This site asks a binder to cover exposed hydrophobic side chains on a small helical domain while also accommodating the charged and polar groups scattered among them. The target is the carrier domain of the highly reducing polyketide synthase ATEG_07659 from Aspergillus terreus, and the binder is a 71-residue minibinder. The structures and binding effects here all come from prediction, so treat them as plausible estimates that nobody has measured.

Target sequence: AAARCVGDAIATKLADIFMVPVDDIDLSKPPSAYGVDSLVAVELRNMLVLQAACDVSIFSILQSASLAALALDVVAKS

Starting binder: SPEVVPTTTVNLSEEEARRLVRTLTEDARQRGMTVEIDVFEENGQTVVVLDIEDPESGNRYHITIRLRPPQ

Structure prediction before any mutation:
């Protein structure tokens, strides 16, 4: 349940950043599939800190195998 | 096993690039990672490369930042 909530928040943020429908965000894909670079990773980290009280590094975001894996990592660190 | 993660960010102003480099450097150092920075010119554009290594995992992050080309 917590991981689904975090995954939905990540998908919503990416959809907003890249101006695409949220349904186009597939959580099984890595952040790089959507063009997440270091600048976008900073934006994601800022959202996660504010909304999930999570100590996730920018580098963990960049290396995530999938957005779903990132969500699990966030839950583990929140 | 350690991995190498490359990223490239393009079209930043000097101010935006400085802010991003500072944010990345601060986050890396807060977590005990090493940071090496190289700045050079390529085709008239300033390029910043950060080479960041996590000593616990051995993972490396090669972050390239290209400043907005001159108009």

At the start, the binder's helix lies against target Ser38, Leu39, Val42, Ile58 and Phe59, with binder Asp27 and Arg31 forming salt bridges to target Arg45 and Asp55, respectively. The binder's strands reach target Asp37, Phe59, Leu62 and Gln63. Mutations always refer to the binder, and each design is built on and compared with the baseline, the best design so far.

T9R+A28L+I63Y is predicted to destabilize the complex severely. The model cannot place this variant reliably. In the baseline, binder Thr9 hydrogen-bonds to target Asp37 and Ser38, while binder Ala28 and Ile63 sit by target Phe59. All three side chains grow, so crowding is plausible.

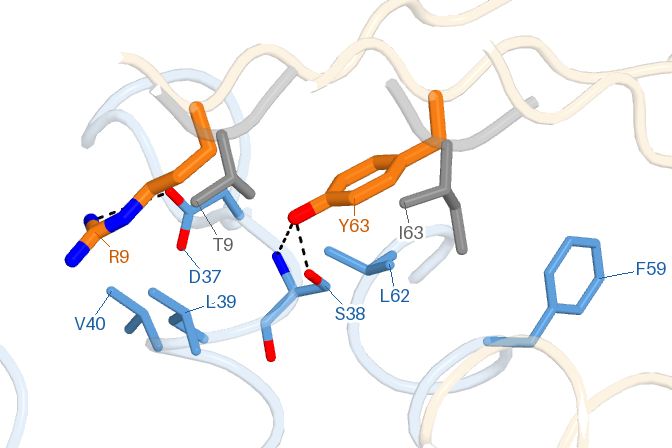
T9R and I63Y near target Asp37, Ser38, Phe59 and Leu62, with old side chains gray, new ones orange and target residues blue. Here and below, any dashes link polar atoms that lie close in one sampled model; the text counts only contacts that most of the models share.

For V5L+T8K+L24Y, the prediction is a large destabilization. Binder Tyr24 keeps the leucine's contacts with target Ser38, Ile58 and Phe59, adding Val42 and a hydrogen bond to the Ser38 backbone. However, binder Leu5 loses target Gln63 and only grazes Leu62, binder Lys8 forms no salt bridge, and binder Thr9 loses its hydrogen bond to target Asp37. The weakened strand contacts may outweigh anything the tyrosine adds.

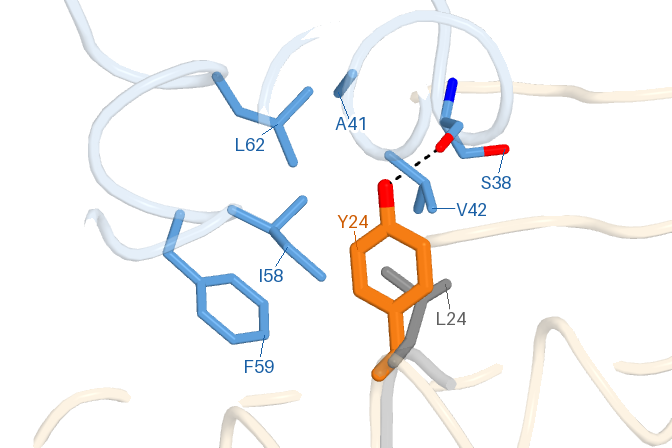
L24Y among target Ser38, Val42, Ile58 and Phe59.

L20T+L24Y+N59Q is also predicted to destabilize the complex strongly, leaving no dependable binding geometry. It shortens binder Leu20, which covers target Ser38 and Leu39, and lengthens binder Asn59, which hydrogen-bonds to target Gln63. Tyr24 is shared with the previous design, making it a suspect without isolating it.

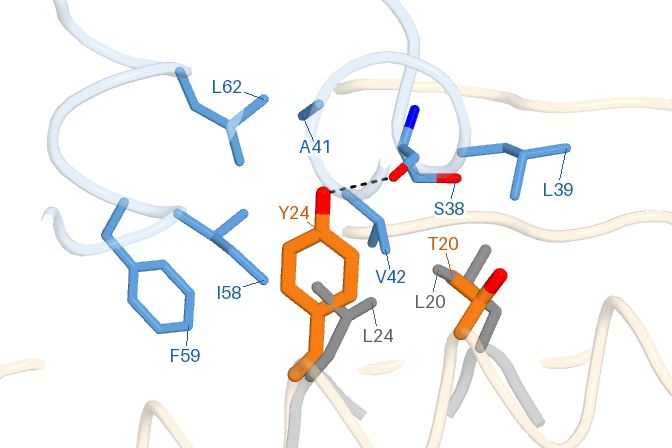
L24Y and L20T beside target Ser38, Leu39, Val42 and Phe59.

With A28Q+R31K+I63A, predicted stability falls sharply and the binder's placement is uncertain. Lysine retains the charge that binder Arg31 offers target Asp55. The other mutations put a polar amide against target Phe59 and remove hydrophobic bulk near it, which may suit that ring poorly.

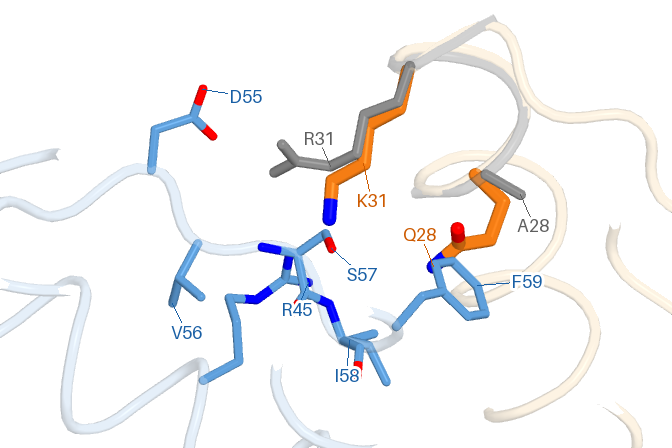
R31K and A28Q overlaid on the baseline pose, near target Arg45, Asp55 and Phe59.

Q30R+R31F+Y61F is predicted to stabilize the complex and becomes the baseline. Binder Arg31 paired with target Asp55 but also sat close to the positive target Arg45. Now binder Arg30, at a position that had no steady contact, supplies the salt bridge, while Phe31 lies against target Asp55, Val56 and Ser57. Binder Phe61 gives up the tyrosine's hydrogen bond to target Gln63 but touches Leu62 as well as Phe59 and Gln63. Relief of repulsion and better packing are both likely contributors.

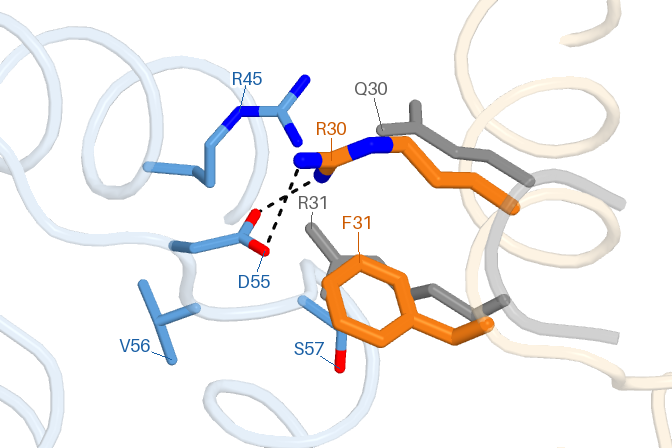
R31F and Q30R with target Arg45, Asp55, Val56 and Ser57.

A large predicted destabilization follows from T7W+A28V+I63L, for which no reliable pose emerges. Binder Thr7 rests against target Asp37 and Leu62, where tryptophan may be too bulky. Valine also needs more room than binder Ala28 beside target Phe59, and is less comfortable in a helix.

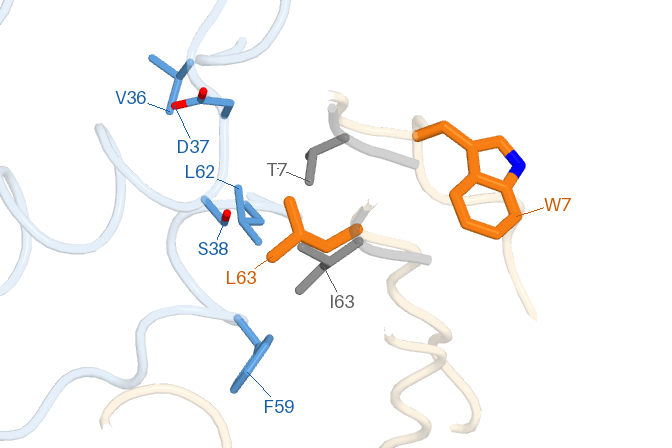
T7W and I63L overlaid on the baseline pose, near target Asp37, Ser38, Phe59 and Leu62.

T7V+L20A+A28H is expected to destabilize the complex greatly, again without a trustworthy pose. Valine resembles binder Thr7 in shape, but Ala20 removes most of the side chain covering target Leu39, and His28 puts a ring where a methyl group met target Phe59. Either change could be costly.

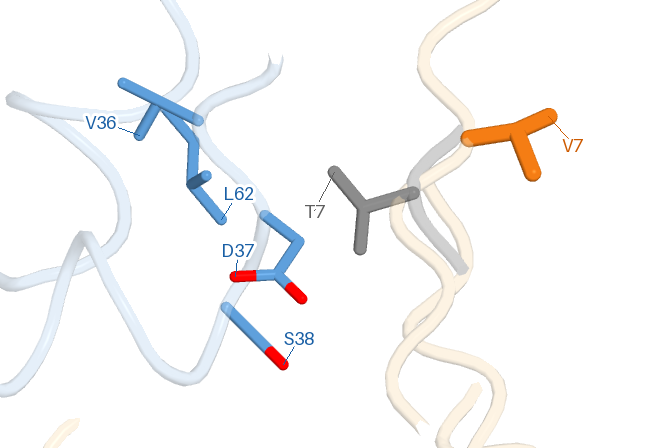
T7V overlaid on the baseline pose, beside target Asp37, Ser38 and Leu62.

P6I+T8I+L20H stabilizes the complex in the prediction, and all three mutations are carried forward. Binder His20 keeps the leucine's contact with target Leu39 and adds a hydrogen bond to Ser38. Binder Ile6 reaches target Gln63, where proline had no steady contact, and binder Ile8 covers target Asp37, Ser38 and Leu62, where threonine only brushed Asp37. The first strand seems to resettle: binder Val5 loses target Leu62 and binder Thr9 loses target Asp37, while binder Val10 and Leu12 gain target Leu39. The benefit belongs to the combination.

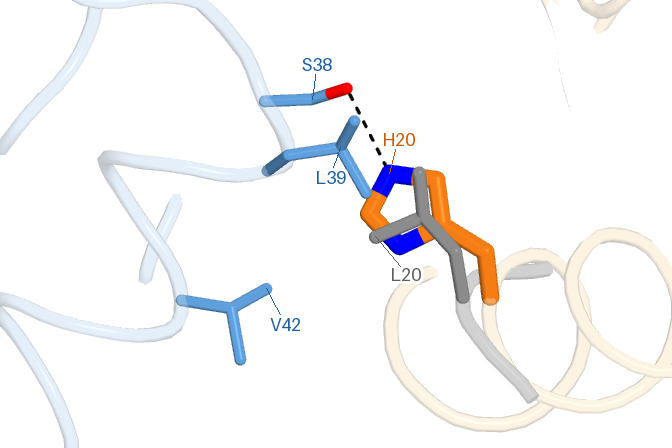
L20H next to target Ser38, Leu39 and Val42.

T25V+S57T+R60L leaves predicted stability essentially unchanged, so the baseline stays. Binder positions 25 and 60 have no steady target contact before or after. Binder Thr57 preserves the serine's hydrogen bond to target Gln63 and adds some packing, while binder Ile63 loses touch with target Ser38 and Phe59.

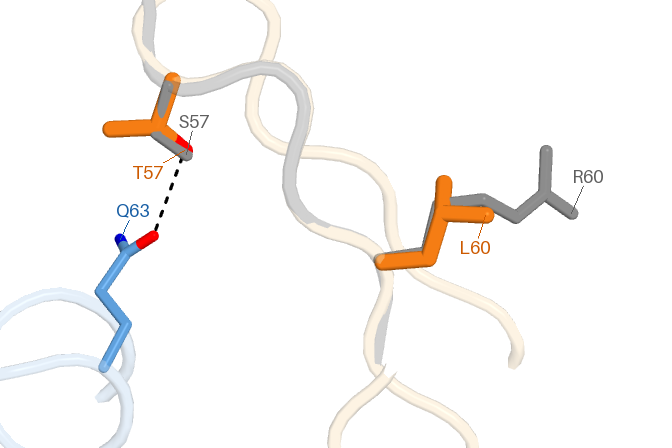
S57T and R60L shown with target Gln63.

F31L+F61N+I63T is predicted to destabilize the complex heavily. Binder Leu31 retains only target Ser57, Asn61 retains only target Phe59, and Thr63 merely skims the surface. Binder Asp54 and Ser57 also lose their hydrogen bonds to target Gln63, and binder Arg30 ends up near target Arg45. A new backbone hydrogen bond from binder Arg60 to target Gln63 apparently cannot make up for the thinner hydrophobic cover.

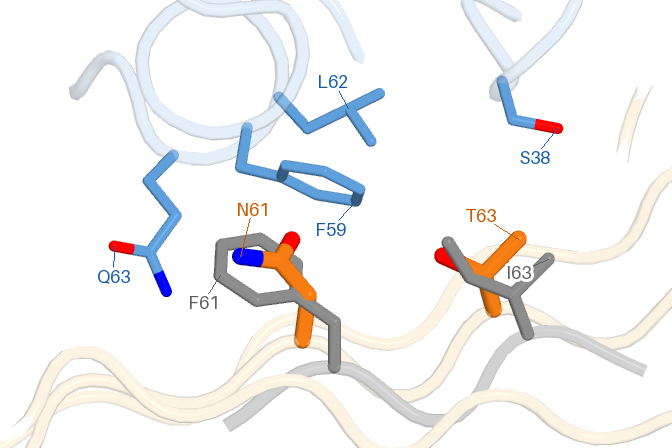
F61N and I63T facing target Ser38, Phe59, Leu62 and Gln63.

R19E+T23V+E53L has no appreciable predicted effect and is not retained. Binder Val23 meets target Val42 as the similarly shaped threonine did, suggesting that the hydroxyl is dispensable. Binder positions 19 and 53 stay out of steady contact, and binder Ile8 loses target Ser38 at no evident cost.

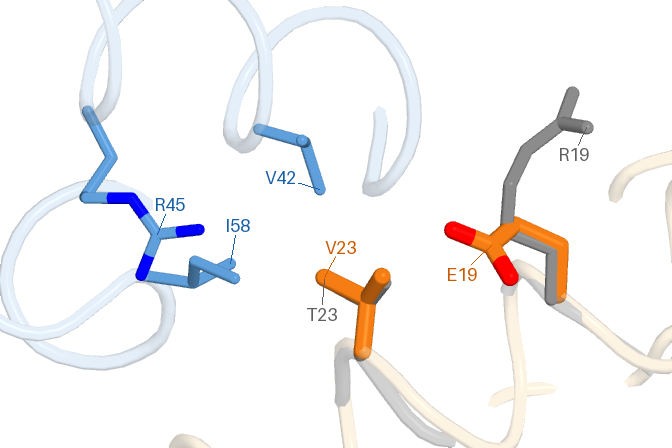
T23V and R19E near target Val42, Arg45 and Ile58.

The model predicts that L12E+M33A+F61Y destabilizes the complex markedly, and it finds no convincing pose. A charge replaces binder Leu12 beside target Leu39, and trimming binder Met33 removes cover from target Phe59. These seem likelier causes than Tyr61, which the starting design accommodated.

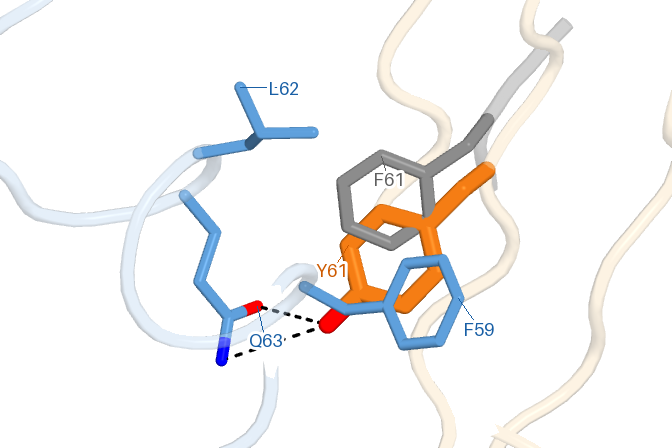
F61Y against target Phe59, Leu62 and Gln63.

L24M+F31V+D54N is predicted to destabilize the complex, though less drastically. Binder Met24 keeps the leucine's partners, but Val31 loses target Asp55 and Val56. Binder Asn54 lacks the aspartate's hydrogen bond to target Gln63, and the one from binder Ser57 disappears too. As with Leu31, binder Arg30 approaches target Arg45, so a ring at position 31 may help keep those charges apart.

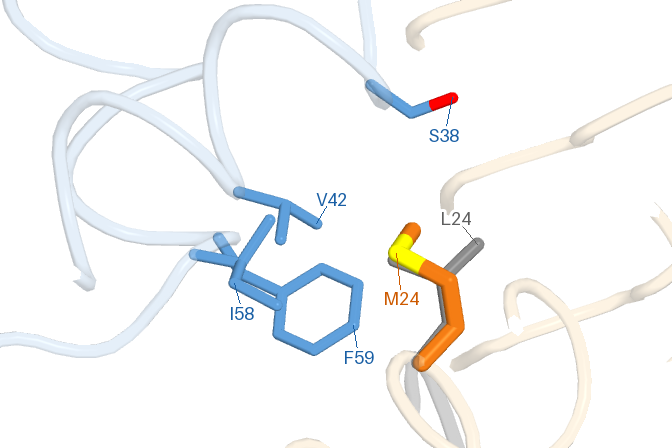
L24M surrounded by target Ser38, Val42, Ile58 and Phe59.

Predicted stability holds about level with N11E+F31H+S57T, and the baseline is kept. Binder His31 still touches target Ser57 and trades the phenylalanine's other packing for hydrogen bonds to the side chain and backbone of target Asp55. A polar ring thus appears workable here. Binder Thr57 again bonds to target Gln63, and Glu11 makes no steady contact.

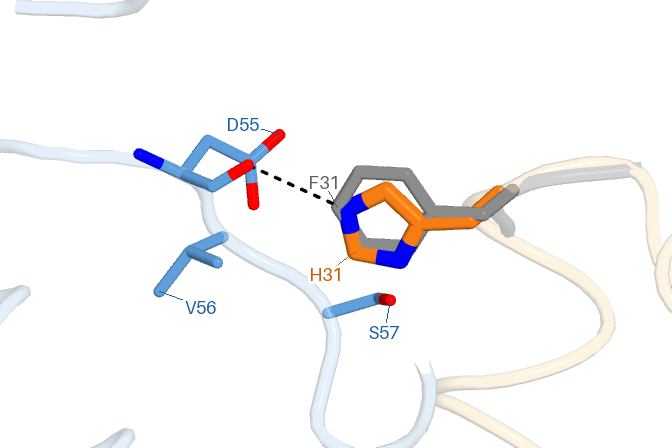
F31H alongside target Asp55, Val56 and Ser57.

A28K+F31E+I63S brings a steep predicted destabilization and an unresolved pose. Binder Glu31 would put negative charge near target Asp55, while Lys28 and Ser63 replace nonpolar contacts with target Phe59 by charged or polar groups. Each is a plausible liability.

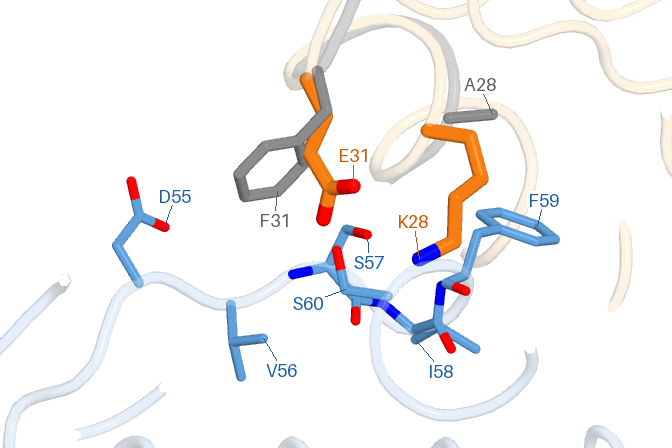
F31E and A28K overlaid on the baseline pose, near target Asp55, Ser57 and Phe59.

I8V+T23S+L24A is computed to destabilize the complex severely, with the binder's position left in doubt. All three side chains shrink, probably leaving gaps over target Leu62, Val42, Ile58 and Phe59. Binder Leu24 loses the most bulk.

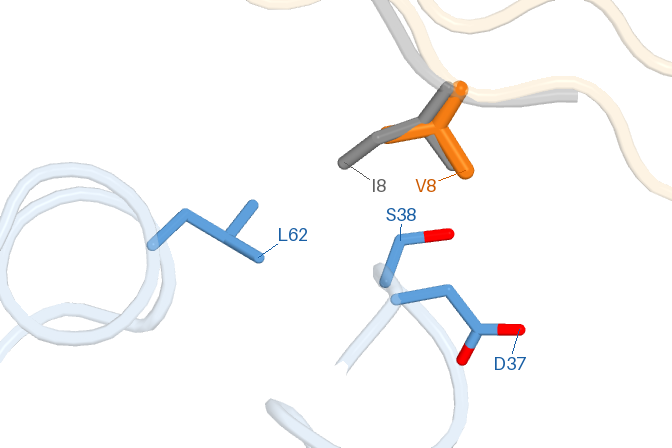
I8V overlaid on the baseline pose, by target Asp37, Ser38 and Leu62.

For L24F+F31E+I52Q, the expected destabilization is large, and no pose is well supported. Binder Phe24 may crowd the space that leucine fills between target Ser38, Ile58 and Phe59. Binder Glu31 again risks repelling target Asp55, and Gln52 makes another neighbor of target Phe59 polar.

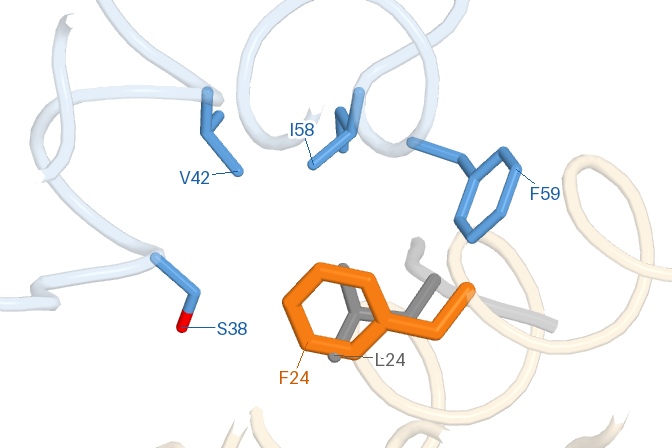
L24F amid target Ser38, Val42, Ile58 and Phe59.

D27L+F31H+M33F is predicted to destabilize the complex greatly and cannot be positioned with confidence. His31 was tolerated earlier, which points toward the other mutations. Leucine can replace neither binder Asp27's salt bridge to target Arg45 nor its hydrogen bond to the target Ile58 backbone, and a rigid ring may fit against target Phe59 less easily than binder Met33.

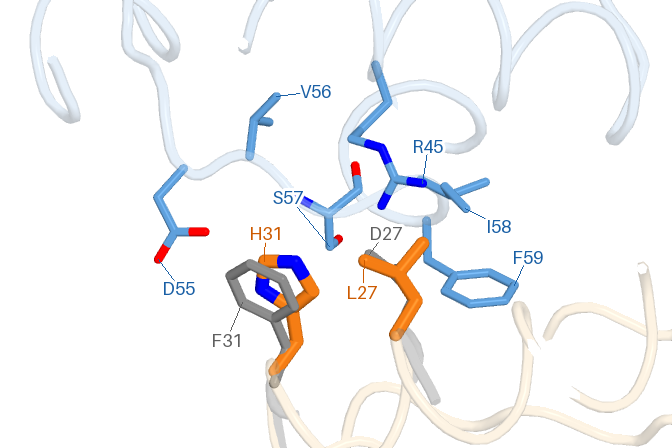
D27L and F31H overlaid on the baseline pose, near target Arg45, Asp55 and Ile58.

The best design overall is the starting binder with P6I+T8I+L20H+Q30R+R31F+Y61F. It is predicted to form a much more stable complex than the start, with a confidently modelled interface.

Final binder: SPEVVITITVNLSEEEARRHVRTLTEDARRFGMTVEIDVFEENGQTVVVLDIEDPESGNRFHITIRLRPPQ

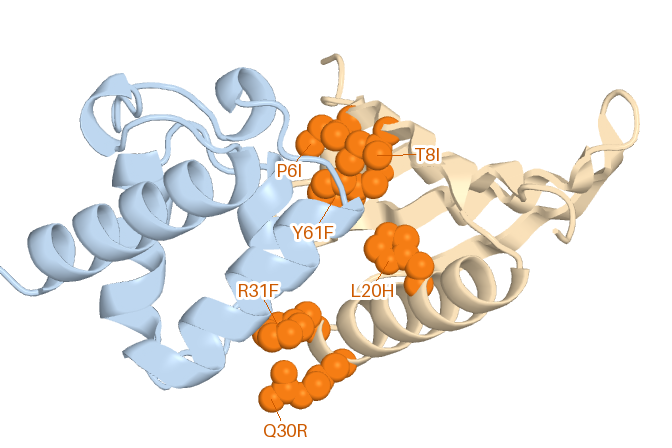
The final complex, with the target pale blue, the binder pale orange and side chains that differ from the start as orange spheres.

The predictions favor a close-fitting nonpolar enclosure for target Phe59, built from binder Leu24, Ala28, Met33, Ile52, Phe61 and Ile63. Position 28 appears to need a small side chain and position 24 a medium aliphatic one, although every change there came with other mutations. Hydrophobic residues at binder positions 6, 8, 10 and 12 extend the cover across target Gln63, Leu62 and Leu39, and threonine or valine at binder position 23 suits target Val42.

Around this core, the predictions favor matched polar partners: binder Asp27 for target Arg45 and the Ile58 backbone, binder Arg30 for target Asp55, binder His20 for target Ser38, and binder Asp54, Ser57 and Asn59 for target Gln63. Binder position 31 does best with a ring, either phenylalanine or histidine. Avoid crowding or hollowing out the enclosure around target Phe59, lining it with polar groups, or placing like charges beside target Arg45 and Asp55.